# Reshaping an antibody against a head-tail connector protein

The target is a head-tail connector protein from Bacillota, or possibly one domain of it. Its binding site is mostly helical, with some loop residues, and mixes hydrophobic and polar side chains.

Target sequence: MSQELLNETKEYLRIEVDYTEEDPFLSNLILAAKEYVKNATSVVVDDSNGLHRLAIFILISHWYENREAVSTGSVSKNLEFSLKSILLQIENCYSGDVL

Starting antibody Fv: VH: EVQLQQSGTVLARPGASVKMSCEASGYTSTYADSHWVKQRPGQGLEWIGAIVLLSGLTSYIQKFKGKAKLTAVTSTTSVYMELSSLTNEDSAVYYCTLVFLIGYEVYWGQGTLVTVSA VL: EIVLTQSPVTLSVTPGDSVSLSCRASRDIGRYLHWFQQTSHESPRLLIKYASRLMSGIPSRFSGSGSGTDFTLSINSVETEDFGMYFCQQTLDELVTFGGGTKLEIK

Binder residues are marked HC (heavy chain) or LC (light chain) and numbered sequentially along each chain; unmarked residues are the target's. Every structure and outcome here is computed, and none is measured. Each mutant is built on and compared with the baseline, the best design so far.

## The polar patch and the F81 helix

Hypothetically, would LC Y32->I with LC D93->Y make binding worse or better? Far worse, by prediction. In the baseline, LC Y32 hydrogen-bonds to H62 and N66 and rests against S76, while LC D93 has a backbone-mediated hydrogen bond to N78. The swaps remove a ring and add bulk in place of a charge, but the mutant cannot be placed reliably, so the cause is unclear.

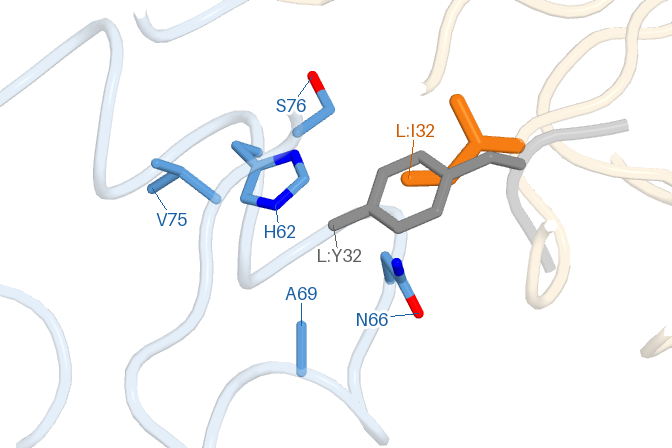
LC Y32->I near H62, N66 and S76, with the old side chain gray, the new one orange and target residues blue. Only one of the repeated predictions is pictured each time, with dashes for its possible hydrogen bonds; the text counts only contacts that most of the models share.

Is predicted binding enhanced by HC D33->S with LC R53->K? No, it is diminished. HC D33 hydrogen-bonds to S82, and LC R53 forms a salt bridge with E65. Serine may fall short, and lysine keeps the charge with fewer hydrogen-bond donors, though no dependable structure emerges to check either idea.

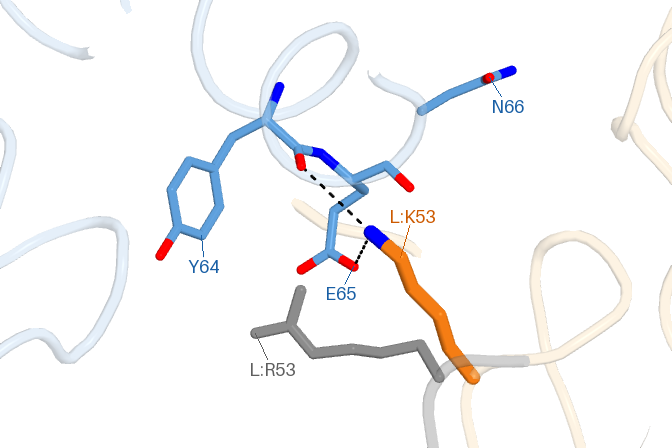
LC R53->K beside Y64, E65 and N66.

Is the HC V52->L, HC S55->D mutant worth pursuing? Yes, it is predicted to bind better. The longer leucine keeps valine's contact with F81 and also reaches S82. Aspartate hydrogen-bonds to S85, which serine only grazed, and LC T91 now meets N78. Both swaps plausibly tighten the fit, and both enter the baseline.

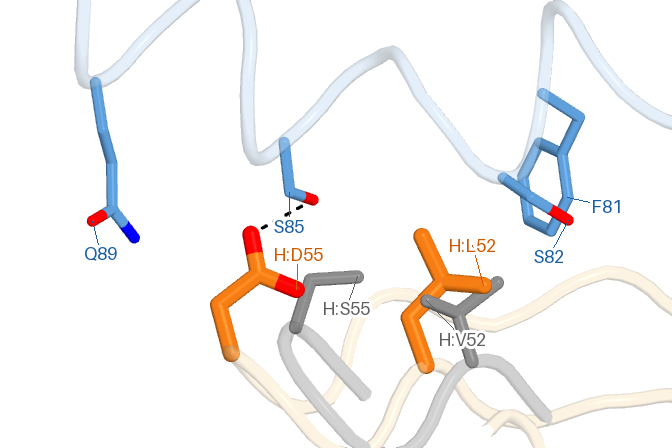
HC V52->L and HC S55->D with F81, S82, S85 and Q89.

Would HC T58->I with LC Y50->I help or hurt? It hurts modelled binding. HC position 58 only skims F81 either way, and LC I50 still contacts E65 and N66. LC Y32 stops packing against N66, although LC E94 gains a backbone hydrogen bond with N78. A flat ring may suit LC position 50 better, but these small shifts settle little.

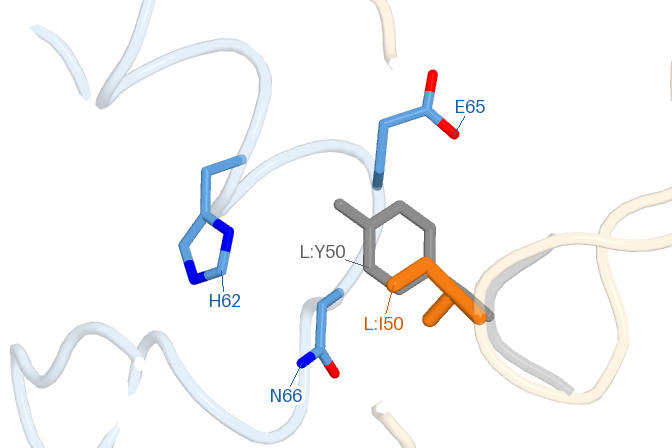
LC Y50->I near H62, E65 and N66.

## The hydrophobic patch and its neighbors

Do HC L101->F and LC D93->E enhance binding? No, predicted binding drops sharply, leaving no trustworthy pose. HC L101 fits against I58 and S82, with its backbone bonded to S61, and phenylalanine may be too large there. The longer glutamate could instead disturb the loop beside N78.

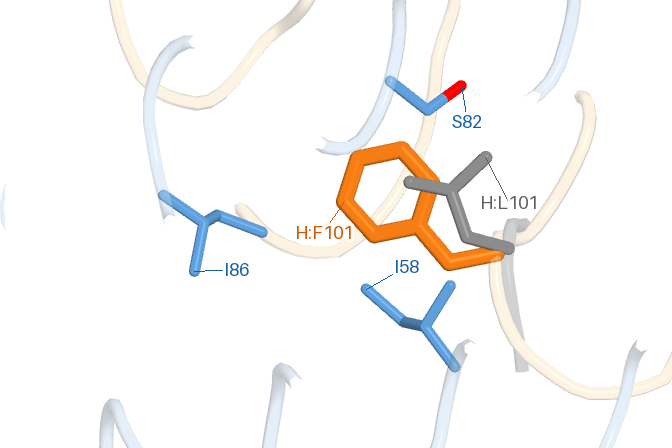
HC L101->F among I58, S82 and I86.

Is HC Y31->L with HC T58->I worth pursuing? No, it is expected to bind far worse, and its placement is uncertain. HC Y31 lies on L54, which leucine may cover less well. The earlier mutant carrying HC T58->I at least kept a pose, so suspicion leans toward the lost ring.

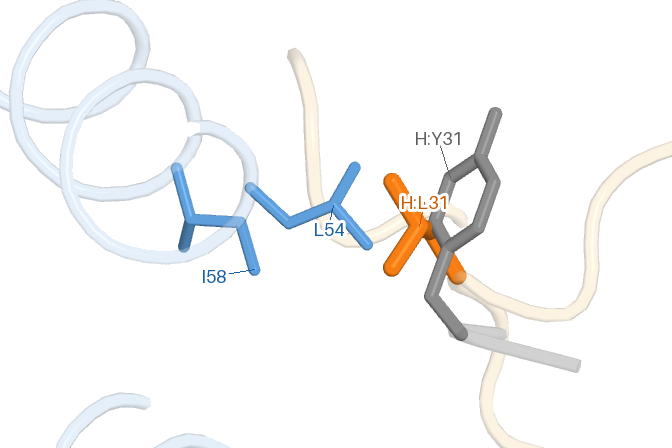
HC Y31->L next to L54 and I58.

Would HC I102->V with LC Y32->L make binding worse or better? Neither, as the prediction is about the same. Valine retains Y12, F57 and I58 but gives up L54. LC L32 loses the tyrosine's hydrogen bonds and only brushes its partners, while LC R31 leaves E68. Those bonds seem dispensable in this pairing, though the contacts do not explain why. The baseline stays.

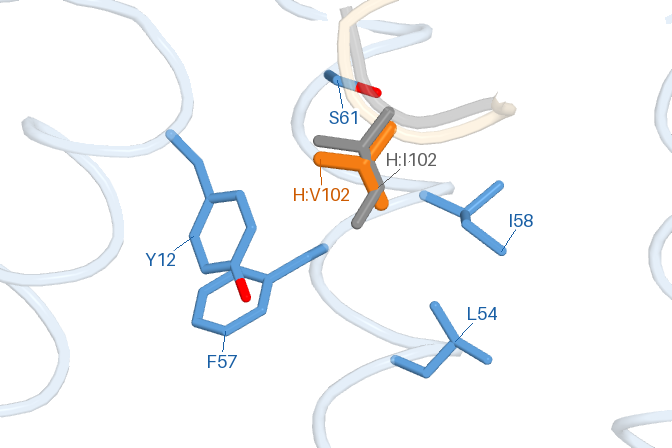
HC I102->V with Y12, L54, F57, I58 and S61.

Is binding enhanced by HC D33->H with HC D55->N? No, it is predicted to be greatly diminished, with no reliable pose. The aspartates hydrogen-bond to S82 and S85, respectively. Histidine is bulkier and asparagine is a weaker acceptor, so either bond could suffer.

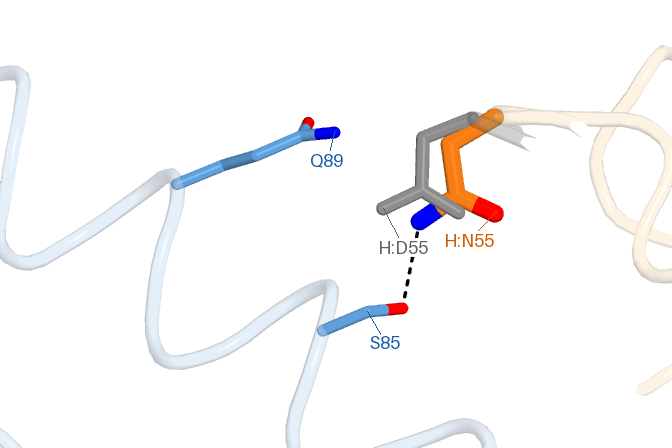
HC D55->N near S85 and Q89.

Does HC S59->D with HC I102->T merit pursuit? No, computed binding is worse. Aspartate still touches F81, placing a charge against a nonpolar ring. Threonine loses L54 and brings a hydroxyl to Y12, F57 and I58. Hydrogen bonds from the HC G103 backbone to S61 and from LC Y32 to N66 also vanish. Since similarly sized valine was tolerated, added polarity is a likely cost.

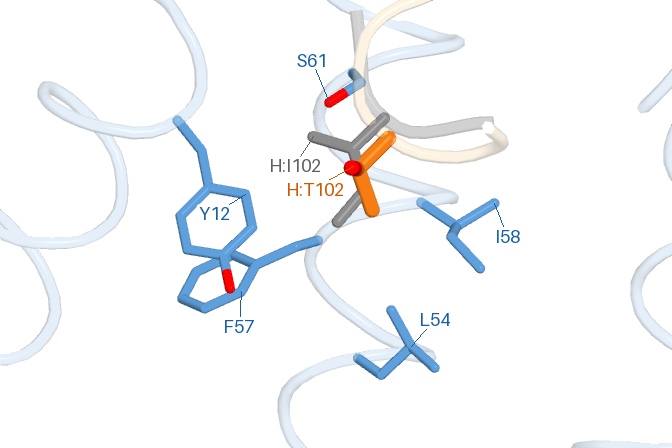
HC I102->T facing Y12, L54, F57 and I58.

## HC CDR2 and the LC loops

Would HC L57->N with LC R31->P weaken or strengthen binding? The prediction is that it weakens. Asparagine trades packing on F81 and K84 for a hydrogen bond to S85. Proline abandons E68 and just grazes N66, and both the LC Y32 bond to N66 and the LC R53 bridge to E65 disappear. The new bond apparently cannot repay these losses.

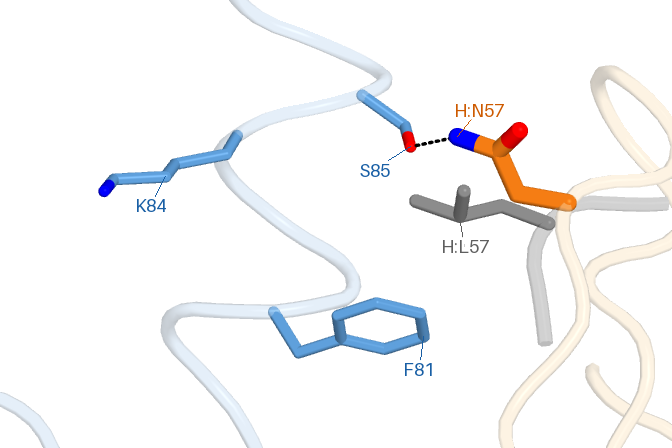
HC L57->N beside F81, K84 and S85.

Is binding enhanced by HC L52->D with LC Y50->F? No, it is predicted to fall steeply, and no convincing complex forms. HC L52 covers F81 and S82, where burying a charge would be costly. That looks harsher than removing a hydroxyl from the ring against E65 and N66, though this mutant cannot separate the two.

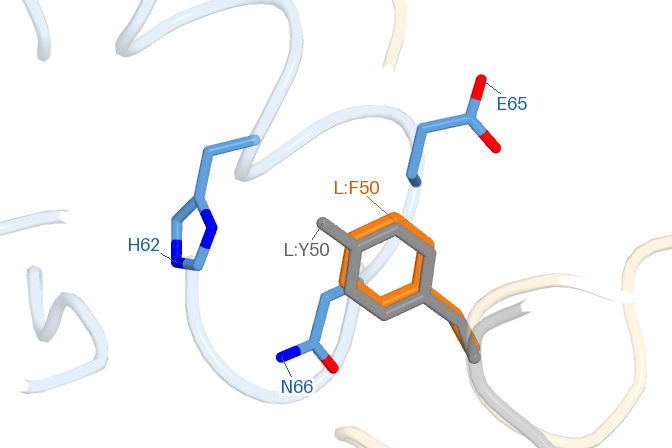
LC Y50->F near H62, E65 and N66.

Is HC D55->E with LC D93->Y worth pursuing? No, it is modelled as far worse, again without a dependable pose. Glutamate may overshoot S85. However, the tyrosine near N78 has now appeared in two badly faring mutants and could account for the drop alone.

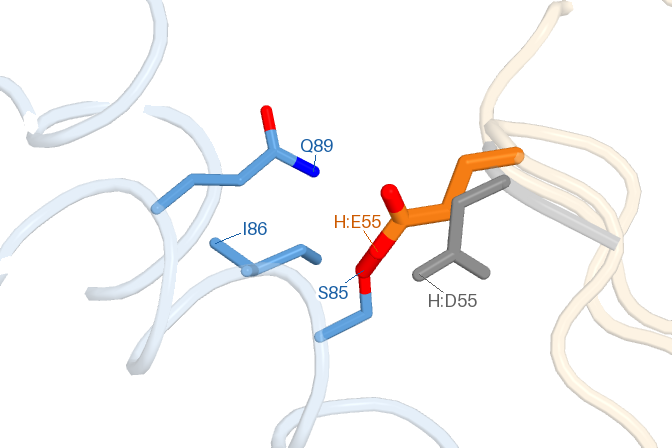
HC D55->E with S85, I86 and Q89.

Would HC D33->A with HC L57->M be worse or better? Worse, in the prediction. Methionine keeps F81 and K84 and adds S85, as HC L54 loses its contact there. Alanine cannot hydrogen-bond to S82 and makes no lasting contact. Every mutant replacing HC D33 has fared worse, suggesting that its bond matters.

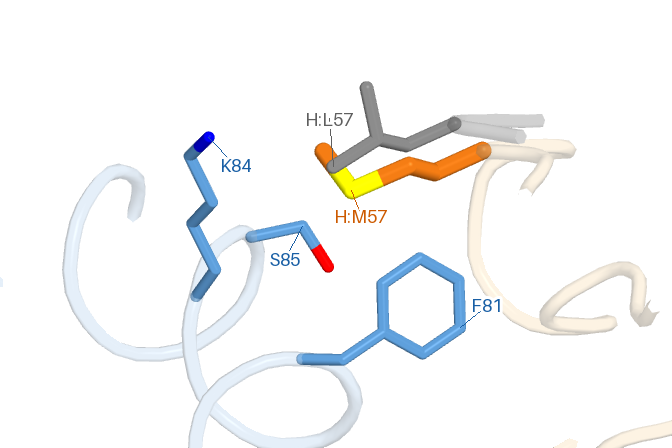
HC L57->M against F81, K84 and S85.

## HC CDR3 and the E65 region

Do HC I102->L and LC Y32->I enhance binding? No, predicted binding is diminished. Leucine keeps Y12, F57 and I58 but misses L54, while LC I32 retains only packing on N66. HC Y31 gains L51, but LC K49 loses its salt bridge to E65. The earlier valine and leucine pairing shed similar contacts without penalty, so side-chain shape or the lost bridge may be responsible.

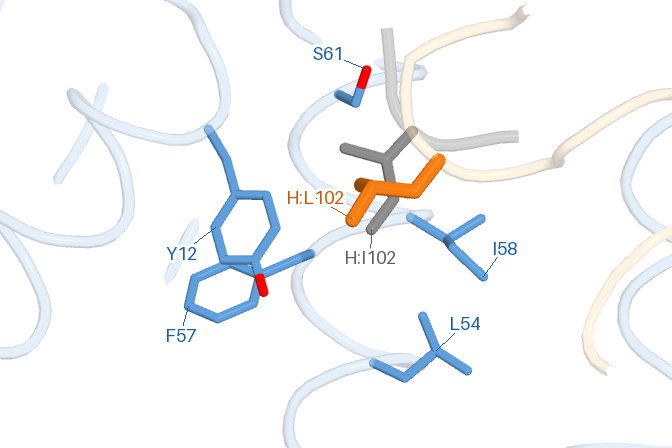
HC I102->L among Y12, L54, F57 and I58.

Is HC S59->L with LC Y50->F worth pursuing? Yes, it is predicted to bind better, and both swaps join the baseline. Leucine offers F81 a nonpolar partner, a plausible source of the gain. Phenylalanine keeps contact with E65 but not N66, while LC D93 and LC E94 let go of N78 and F81. Tolerance of LC F50 here points to HC L52->D as the earlier problem.

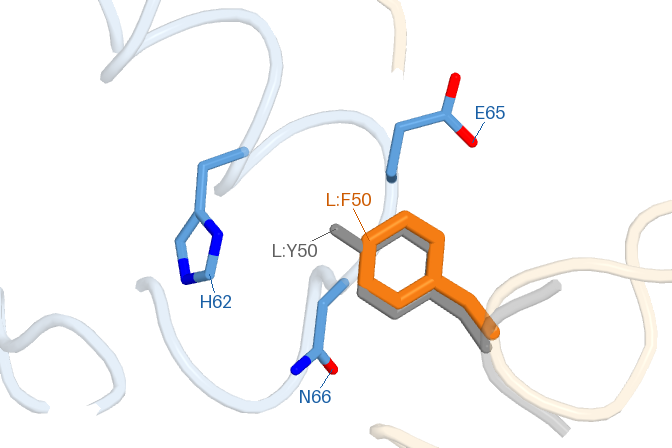
LC Y50->F alongside H62, E65 and N66.

Would HC G103->P with LC L92->F make binding worse or better? Better, by prediction, and both swaps are kept. Proline gives up glycine's backbone bond to S61 and packs against R14. HC L101 leaves S82 but bonds to S61 through its backbone. The HC Y104 backbone gains a bond to E65, and LC S67 gains one to E68. LC F92 keeps the backbone pairing with K77 but loses that with N78. Proline may stiffen the loop usefully, though neither swap is tested alone.

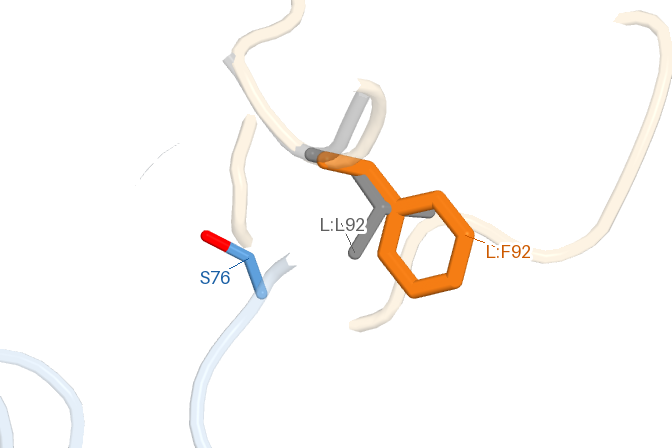
LC L92->F near S76.

## The whole interface

This last mutant is the best overall, predicted to bind far better than the start, with a confidently modelled interface. It carries HC V52->L, HC S55->D, HC S59->L, HC G103->P, LC Y50->F and LC L92->F.

Final sequence: VH: EVQLQQSGTVLARPGASVKMSCEASGYTSTYADSHWVKQRPGQGLEWIGAILLLDGLTLYIQKFKGKAKLTAVTSTTSVYMELSSLTNEDSAVYYCTLVFLIPYEVYWGQGTLVTVSA VL: EIVLTQSPVTLSVTPGDSVSLSCRASRDIGRYLHWFQQTSHESPRLLIKFASRLMSGIPSRFSGSGSGTDFTLSINSVETEDFGMYFCQQTFDELVTFGGGTKLEIK

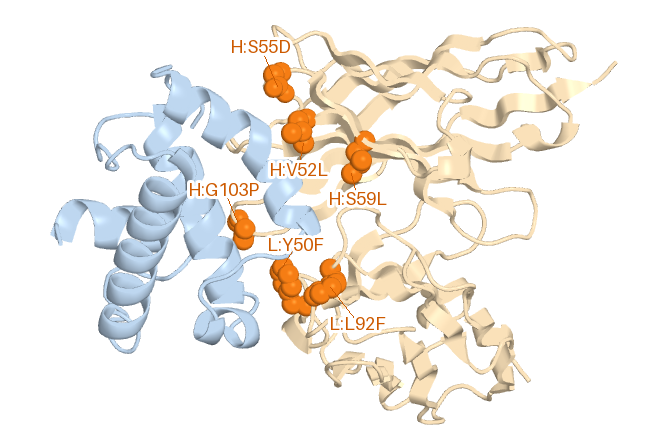
The final complex, with the target pale blue, the binder pale orange and side chains that differ from the start as orange spheres.

The predictions favor nonpolar cover on two patches: leucines at HC 52, 57 and 59 around F81, and HC Y31, HC L101 and HC I102 over Y12, L54, F57 and I58. Valine also appears acceptable at HC 102. Aspartates at HC 33 and 55 suit the hydroxyls of S82 and S85.

Along the polar edge, the favored design pairs HC E105 with R14 and LC K49 with E65, keeps rings at LC 32 and 50, and has proline at HC 103. LC R53 ends up close to the like-charged R67, a possible weak point.

The predictions disfavor polar or charged side chains on the hydrophobic patches, replacing either HC aspartate, and extra bulk at HC 101 or LC 93. Because swaps always come in pairs, each single-position preference remains an inference.